The target is an HD-GYP domain-containing protein from Paenibacillus.

Target sequence: MDLQKAMNVRMRFNEIQLKIPNSHRLLNTIDTLFCSLKYRDILTAEHSVIMAEYNYKLASEFDPGNEDWYYLAALTHDIGKLSMEDNILKGSIKLVGEDRKILWKHVSQGVEILSELRMPTIIIDIARYHHERFNGSGYLEGLQKMDIPLCGRISAIADTYSALISGRPYQTNKSTYEAVKIMIKDSHLFDPDILNSFIQMLCHEKQPINS

Starting minibinder: SDDFEIDEDDSPEVKRLKRKAKKLMDKAKDIYENGEGSDEDDREIIMLLLMVHRIVRRIKILKAQ

Predicted complex (target, then binder):
Amino acid sequence: MDLQKAMNVRMRFNEIQLKIPNSHRLLNTIDTLFCSLKYRDILTAEHSVIMAEYNYKLASEFDPGNEDWYYLAALTHDIGKLSMEDNILKGSIKLVGEDRKILWKHVSQGVEILSELRMPTIIIDIARYHHERFNGSGYLEGLQKMDIPLCGRISAIADTYSALISGRPYQTNKSTYEAVKIMIKDSHLFDPDILNSFIQMLCHEKQPINS
Amino acid sequence: SDDFEIDEDDSPEVKRLKRKAKKLMDKAKDIYENGEGSDEDDREIIMLLLMVHRIVRRIKILKAQ
């Protein structure tokens, strides 16, 4: 993870500690979990930082006042990957059939870890629901549409985009054009209002500062 | 398959919207492949894709009627 991303995470933690009373223990726990994930799999850690920024921005529109929680939750959403075997986590071979349910276990094991640590509900819920999909094709529960909690609908978009642009063991990273094109092709997987705002937000990121 | 393939059973409005989405997508692809790679090019690409997404939503509404 490059120095700028590491500095941005540290700066955000310092800001949150000033805003949320008695948060020092919580932030130390999140930092420890995130550092453990980073040593386990740098690509997942980098993706999680990118996801945290987009979760924050989407929450500022759709769940204002909870932006910091969305940021923190994204950093730990994939913590269940700590328990994965190297050949699955870092392997070049796509899992199929029953073997794909091993990937589902990162969600259930992540929820278990975060629950044992008694993390705030929104952090647990984002880990639990970030793989639900708007058409009901996701996991673990196969929730659809508005049955998916808002934080899950936001995080599905942020997670998908950040994974596409940061790369995976089987894929080179995508440009913004390629990632957005994929997400529009698969738009039935996402909350259409949140996806519209996400694409619009990406457009604004290209505007010059002070214009 | 192609997301904007015209179906013989599509209404005239859906056919028109699919043709518009195809043109916008082709323009975005052309800028991406043949443009200068500038921030202005990226902004135009993303704006075209946003228009495509809004057309996709409109088509879904019309087909659900």

Every structure and binding effect described here is computed rather than measured.

## Mutant 1

The starting design is our first reference. In its second helix, Ile46 rests against the target's Thr176, Ile199, Leu202, Cys203 and Lys206. Binder Arg57 touches target Pro192 and forms a salt bridge with Asp193, while binder Lys60 hydrogen-bonds to target Ser187. Are Ile46→Met, Arg57→His and Lys60→Arg likely to strengthen binding?

Prediction: Yes, likely, and this mutant becomes the reference.

Met46 trades Ile199 and Lys206 for the target's Tyr177. His57 keeps Pro192 without the salt bridge, and Arg60 keeps Ser187 while reaching target His188. Binder Arg54 loses its hydrogen bond to target Gln200. Better packing may outweigh the lost polar contacts, but no single mutation can be credited.

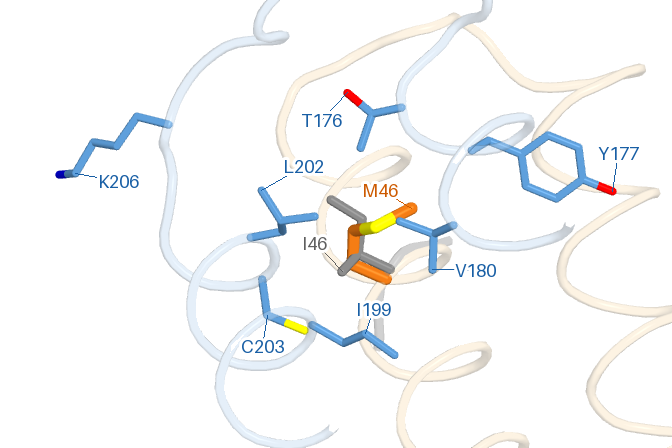
Ile46→Met near target Thr176, Tyr177, Leu202 and Cys203, with the old side chain gray, the new one orange and target residues blue. The close-ups each come from a single predicted structure, whose polar contacts are dashed; the description keeps to bonds found in a majority of the models.

## Mutant 2

Tyr32, in the binder's first helix, hydrogen-bonds to target Ser175 and leans on Tyr177. Binder Arg43 grazes target Cys203, and binder Val56 grazes target Ile184 and Ser187. Do Tyr32→Trp, Arg43→Lys and Val56→Ala leave binding better or worse?

Prediction: Far worse, so the reference stays.

Trp32 touches the same residues but loses the hydrogen bond, Lys43 remains marginal, and Ala56 loses contact. New hydrogen bonds from binder His53 and Arg54 do not appear to compensate. The missing tyrosine hydroxyl is a plausible cause.

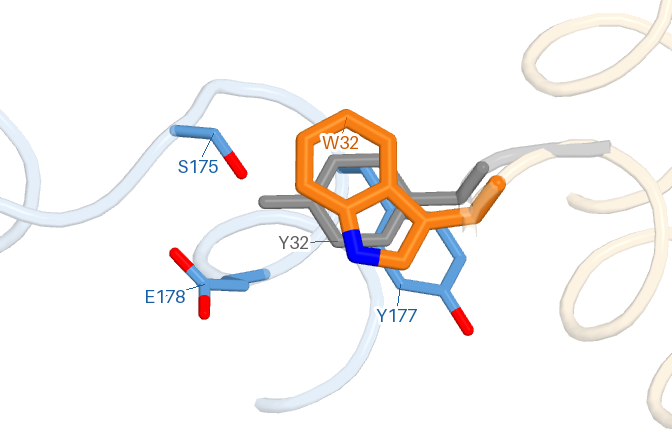
Tyr32→Trp beside target Ser175, Tyr177 and Glu178.

## Mutant 3

Binder Asp3, in the N-terminal loop, brushes target Lys185. Binder Tyr32 holds target Ser175 and Tyr177, and binder His57 sits on target Pro192. Is the mutant with Asp3→Glu, Tyr32→Lys and His57→Tyr predicted to be the better binder?

Prediction: No, it is predicted to be worse, and we keep the reference.

Glu3 meets Lys185 more fully and Tyr57 retains Pro192, but Lys32 keeps only Tyr177. Losing the ring and the bond to Ser175 may account for the decline.

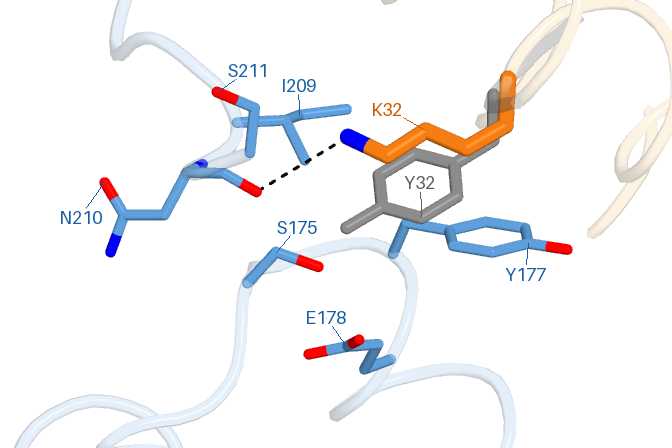
Tyr32→Lys with target Ser175, Tyr177 and Glu178.

## Mutant 4

Binder Lys15, in the first helix, has no lasting contact with the target. Binder Met46 lies among target Thr176, Tyr177, Leu202 and Cys203. Does the mutant with Lys15→Arg and Met46→Ile outperform the reference?

Prediction: No, they are expected to perform alike, and the reference stands.

Arg15 also stays off the target, while Ile46 exchanges Tyr177 for Ile199. This partly hydrophobic site seems to accept either side chain, so methionine alone probably does not explain mutant 1.

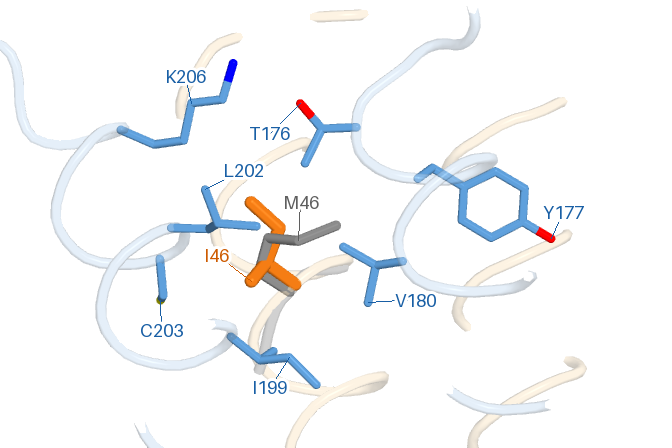
Met46→Ile among target Thr176, Tyr177, Ile199, Leu202 and Cys203.

## Mutant 5

Binder Ala28 just reaches target Tyr177. Binder Leu50 lies against target Asn196, Ile199 and Gln200, and binder His57 against Pro192. What do Ala28→Val, Leu50→Ile and His57→Ile do to complex formation?

Prediction: It is strongly disfavoured, and the reference is unchanged.

The mutant finds no reliable placement on the target, so there are no contacts to explain the result. All three new residues branch at the β-carbon, which could make them awkward in closely packed helices.

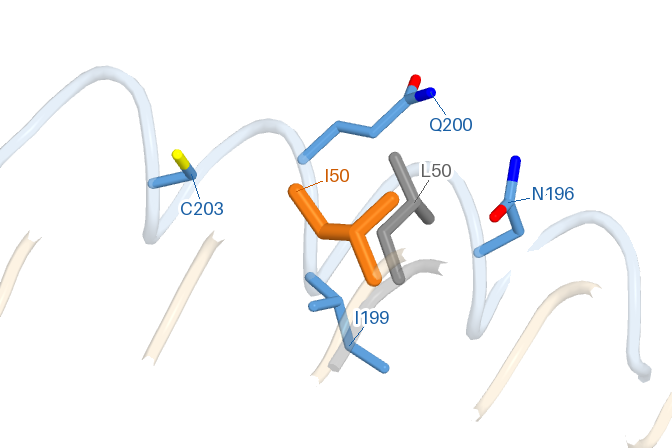
Leu50→Ile near target Asn196, Ile199 and Gln200.

## Mutant 6

Binder Tyr32 engages target Ser175 and Tyr177, binder Arg43 skims target Cys203, and binder Leu50 covers target Asn196, Ile199 and Gln200. Would you expect Tyr32→Trp, Arg43→Thr and Leu50→Asp to make the binder stick better?

Prediction: No, modelled binding is much worse, so none is kept.

The binder's position is again uncertain. Burying a charged aspartate beside Ile199 would be costly, and Trp32 lacks tyrosine's hydroxyl, but these possibilities cannot be separated.

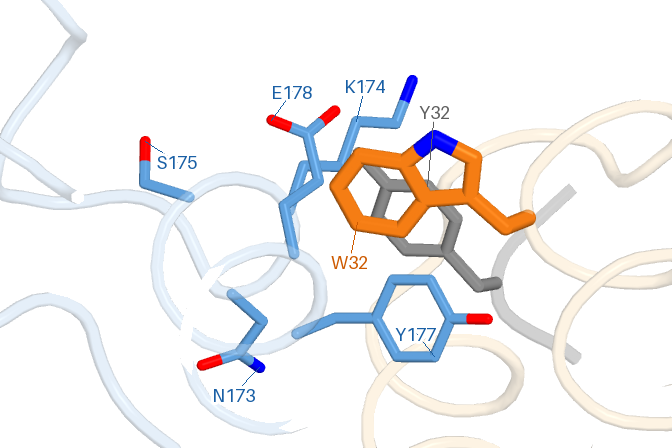
Tyr32→Trp near target Ser175, Tyr177 and Glu178.

## Mutant 7

Binder Asp3 lightly touches target Lys185, as binder Val56 does target Ile184 and Ser187. Are Asp3→Met and Val56→Ala likely to strengthen binding?

Prediction: No, they are probably neutral, and the reference remains.

Met3 settles against Ile184 and Lys185, while Ala56 withdraws from the target. Unless these effects cancel, both positions matter little, which points toward Trp32 or Lys43 as the trouble in mutant 2.

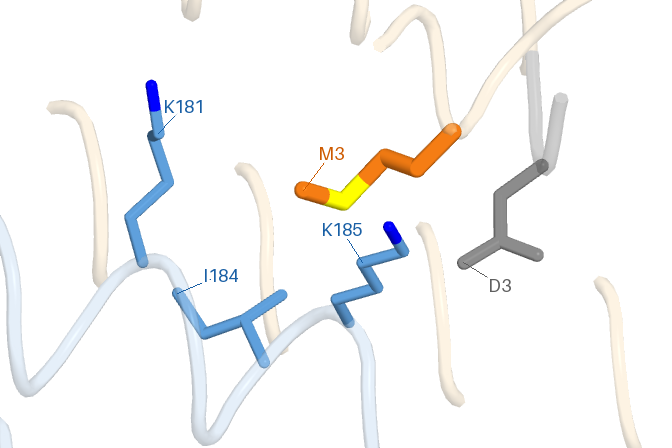
Asp3→Met beside target Lys181, Ile184 and Lys185.

## Mutant 8

Lys29, in the binder's first helix, grazes target Tyr177. Binder Arg60 hydrogen-bonds to target Ser187 and rests on His188. Do Lys29→Arg and Arg60→Lys leave binding better or worse?

Prediction: Neither; binding looks about equal, so we stay with the reference.

Arg29 comes near the like charge of target Lys181, with no evident net penalty. Lys60 gives up His188 but retains Ser187, suggesting that either long hydrogen-bond donor serves here.

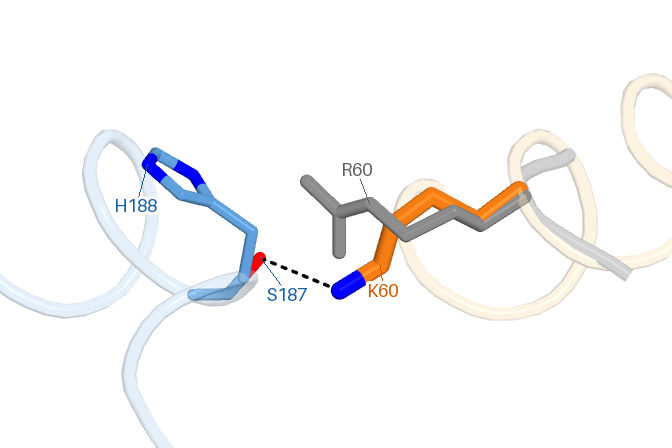
Arg60→Lys beside target Ser187 and His188.

## Mutant 9

Ile45, in the binder's second helix, presses against target Tyr177, while binder Arg60 engages target Ser187 and His188. Is the mutant with Ile45→Tyr and Arg60→Glu predicted to be the better binder?

Prediction: No, it is predicted to be far worse, and both mutations are dropped.

No dependable arrangement of the complex emerges. Tyr45 might crowd Tyr177, and Glu60 replaces a positive hydrogen-bond donor with a negative acceptor. Either could be responsible.

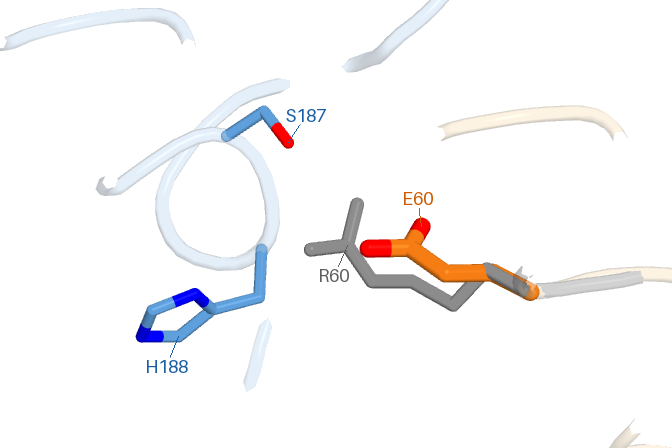
Arg60→Glu near target Ser187 and His188, with the mutant laid onto the reference's pose.

## Mutant 10

Early in the binder's second helix, Asp42 makes no steady contact in the current reference, and Arg43 only skims target Cys203. Does the mutant with Asp42→His and Arg43→His outperform the reference?

Prediction: Yes, it is expected to bind better, and it becomes the new reference.

His42 nestles against target Thr176 and Gln207, hydrogen-bonding to Gln207 and to the backbone of Leu202 and Glu205. His43 hydrogen-bonds to the backbone of Cys203. Here a target helix ends and turns into a loop, and such places often leave backbone groups needing partners. The compact, polar histidine rings probably supply them, though the credit belongs to the pair.

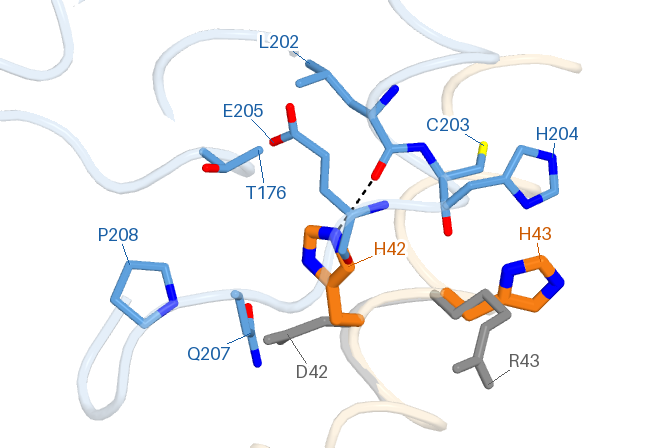
Asp42→His and Arg43→His with target Thr176, Leu202, Cys203, Glu205 and Gln207.

## Mutant 11

Binder Tyr32 still hydrogen-bonds to target Ser175 and touches Tyr177, and binder Arg54 hydrogen-bonds to target Asn196. How do Tyr32→Trp and Arg54→Ala affect complex formation?

Prediction: It is heavily disfavoured, and the reference holds.

Trp32 reaches target Ile209 but makes no bond to Ser175, and Ala54 leaves Asn196. Elsewhere, binder His42 releases target Gln207, and binder His53 loses its bond to the backbone of target Pro192. Removing polar anchors from both helices may loosen the whole interface.

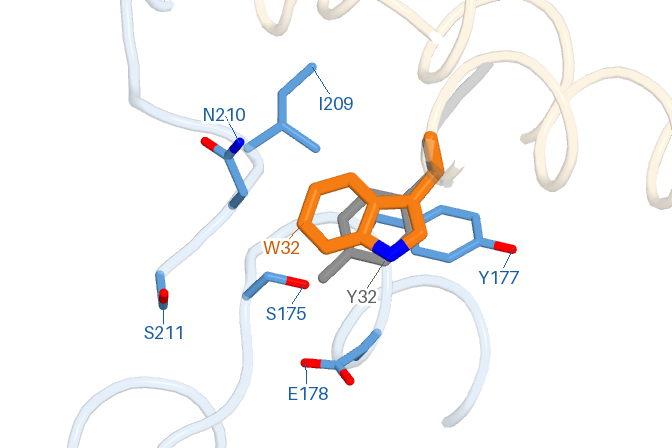
Tyr32→Trp with target Ser175, Tyr177 and Ile209.

## Mutant 12

Along the binder's second helix, Asp39 brushes target Lys206 and Gln207, Met47 contacts target Cys203, and Arg54 bonds to target Asn196. Do Asp39→Trp, Met47→Gln and Arg54→Glu make the binder stick better?

Prediction: No, computed binding is worse, so the reference is retained.

Trp39 lies against Lys206 and Gln47 keeps Cys203, but Glu54 hardly reaches Asn196. The binder's His42 and His53 lose the same interactions as in mutant 11, which makes the shared loss of Arg54 a suspect.

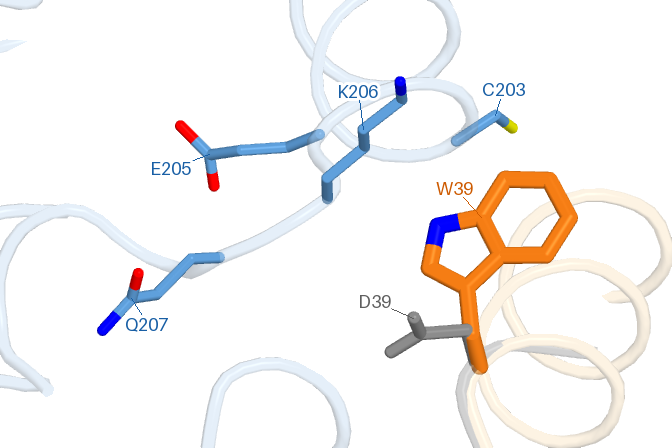
Asp39→Trp near target Lys206 and Gln207.

## Mutant 13

Gly37, in the loop between the binder's helices, grazes target Gln207. Binder Ile45 touches target Tyr177, and binder Arg54 bonds to target Asn196. Are Gly37→Thr, Ile45→Leu and Arg54→Ser likely to strengthen binding?

Prediction: No, they probably weaken it, and none goes forward.

Leu45 preserves the Tyr177 contact, but neither Thr37 nor Ser54 stays in touch with the target. Serine is presumably too short to reach Asn196, although replacing a flexible loop glycine could also carry a cost.

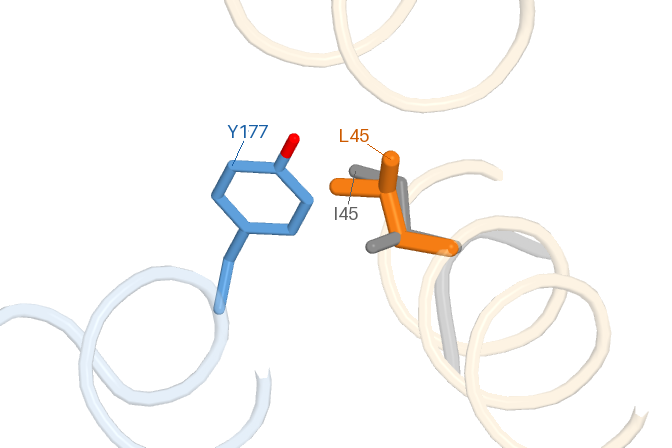
Ile45→Leu beside target Tyr177.

## Mutant 14

Binder Asp3 now rests on target Lys185. Binder Met46 sits among target Thr176, Tyr177, Leu202 and Cys203, and binder Leu49 covers target Tyr177, Val180 and Ile184. Do Asp3→Glu, Met46→Tyr and Leu49→Ile leave binding better or worse?

Prediction: Much worse, leaving the reference in place.

The binder shifts on the target. Ile49 keeps its neighbours and Glu3 drifts toward target Ser187 and His188, but Tyr46 retains only Cys203. Binder His42 loses its backbone bonds, and binder Tyr32 no longer nestles against Ser175. A rigid ring at 46 may not fit the space methionine fills.

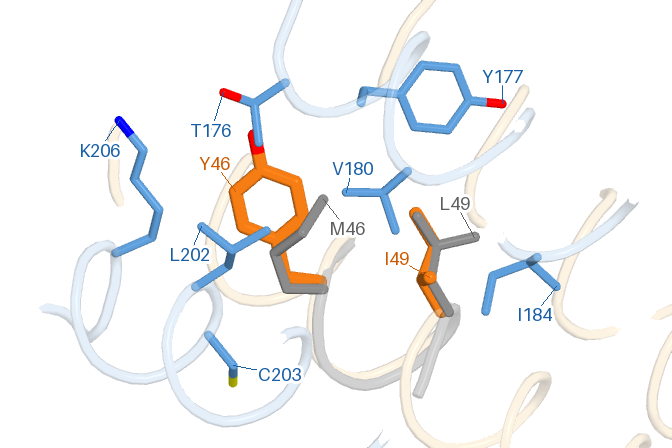
Met46→Tyr and Leu49→Ile with target Tyr177, Val180, Ile184 and Cys203.

## Mutant 15

Binder Asp3 contacts target Lys185, binder Ala28 skims target Tyr177, and binder His43 bonds to the backbone of target Cys203. Is the mutant with Asp3→Trp, Ala28→Trp and His43→Val predicted to be the better binder?

Prediction: No, it is predicted to be worse, and the reference carries on.

Trp3 covers target Ile184 and Lys185, and Trp28 meets Tyr177 and Lys181. Val43, however, has no side-chain hydrogen bond to offer. Binder Tyr32 switches from target Ser175 to Glu178, and binder His42 switches its bond from Gln207 to Tyr177. The added bulk seems a poor exchange for the disturbed polar contacts.

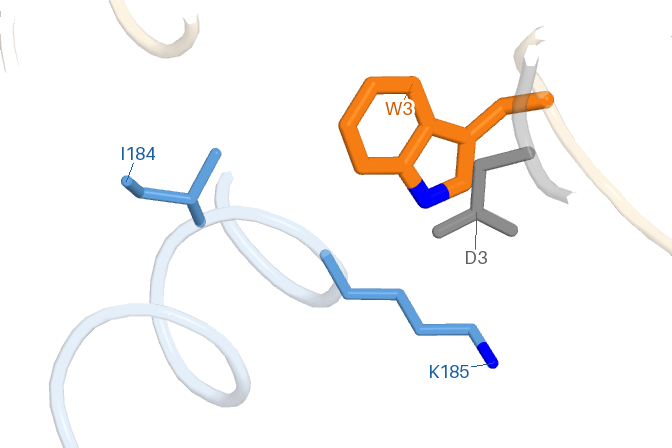
Asp3→Trp beside target Ile184 and Lys185.

## Mutant 16

Binder Asp3 lies against target Lys185, and binder Arg60 bonds to target Ser187 while touching His188. Does the mutant with Asp3→Glu and Arg60→Lys outperform the reference?

Prediction: No, their modelled binding is comparable, so the reference stays.

Glu3 only brushes Lys185, and binder His42 loses its bond to target Gln207, so that bond alone looks dispensable. Lys60 again keeps Ser187, which may be what matters at this position.

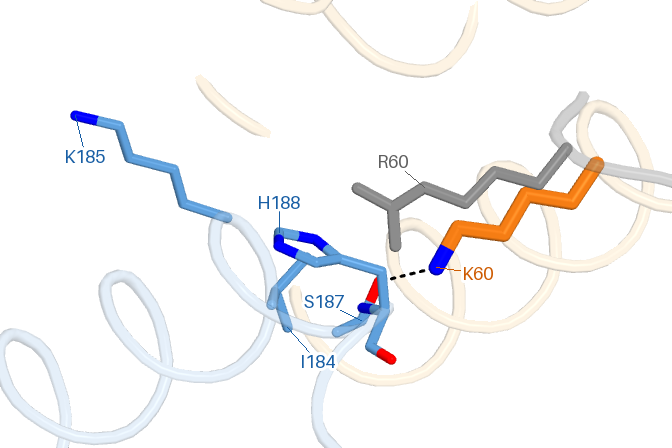
Arg60→Lys with target Ser187 and His188.

## Mutant 17

Binder Met46 contacts target Thr176, Tyr177, Leu202 and Cys203. Binder His53 lies among target Ile184, Pro192, Leu195, Asn196 and Ile199, hydrogen-bonding to the Pro192 backbone. What do Met46→Trp and His53→Val mean for complex formation?

Prediction: It is strongly disfavoured, and neither mutation is adopted.

The binder moves. Trp46 leaves Tyr177, reaching target Ile209 and the Gln207 backbone, while Val53 keeps only Asn196 and Ile199. Binder Asp3 gains hydrogen bonds, but His42 loses those to the target's backbone. Overfilling one site while underfilling another is a plausible explanation.

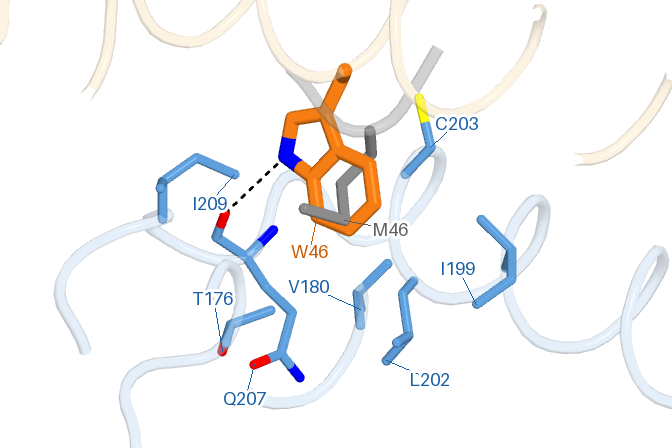
Met46→Trp among target Thr176, Leu202, Cys203, Gln207 and Ile209.

## The overall best design

Mutant 10 is the best design, with a confidently modelled interface and better predicted binding than the start. It carries Asp42→His, Arg43→His, Ile46→Met, Arg57→His and Lys60→Arg.

Final sequence: SDDFEIDEDDSPEVKRLKRKAKKLMDKAKDIYENGEGSDEDHHEIMMLLLMVHRIVHRIRILKAQ

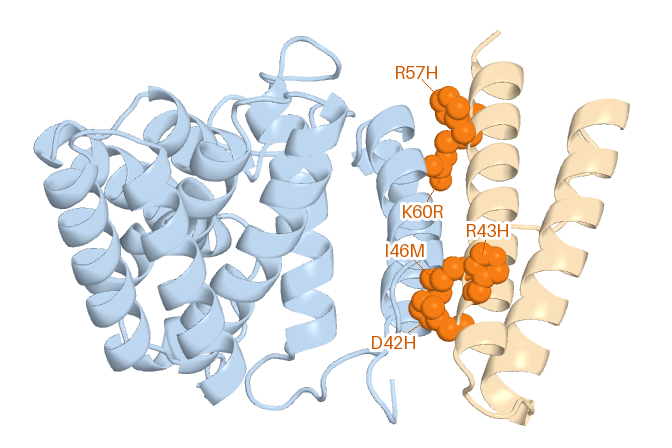
The final complex, with the target pale blue, the binder pale orange and side chains that differ from the start as orange spheres.

## What this target wants

The predictions favour a binder helix that lays aliphatic side chains against the target's Tyr177, Val180, Ile184, Ile199, Leu202 and Cys203. In the binder, that means Ile45, methionine or isoleucine at 46, Leu49 and Leu50, with His53 adding both packing and a backbone hydrogen bond.

Around this core, they favour polar residues that reach specific target partners: Tyr32 for Ser175, histidines at 42 and 43 for the backbone around Leu202, Cys203 and Glu205, Arg54 for Asn196, and arginine or lysine at 60 for Ser187. Binder positions 3, 15, 29 and 56 appear tolerant of at least some changes.

The predictions argue against large aromatics at binder positions 45 and 46, acidic residues at 50, 54 and 60, and replacing Tyr32, Leu50, His53 or Arg54. These mutations all come in combinations, so the blame on each is an inference.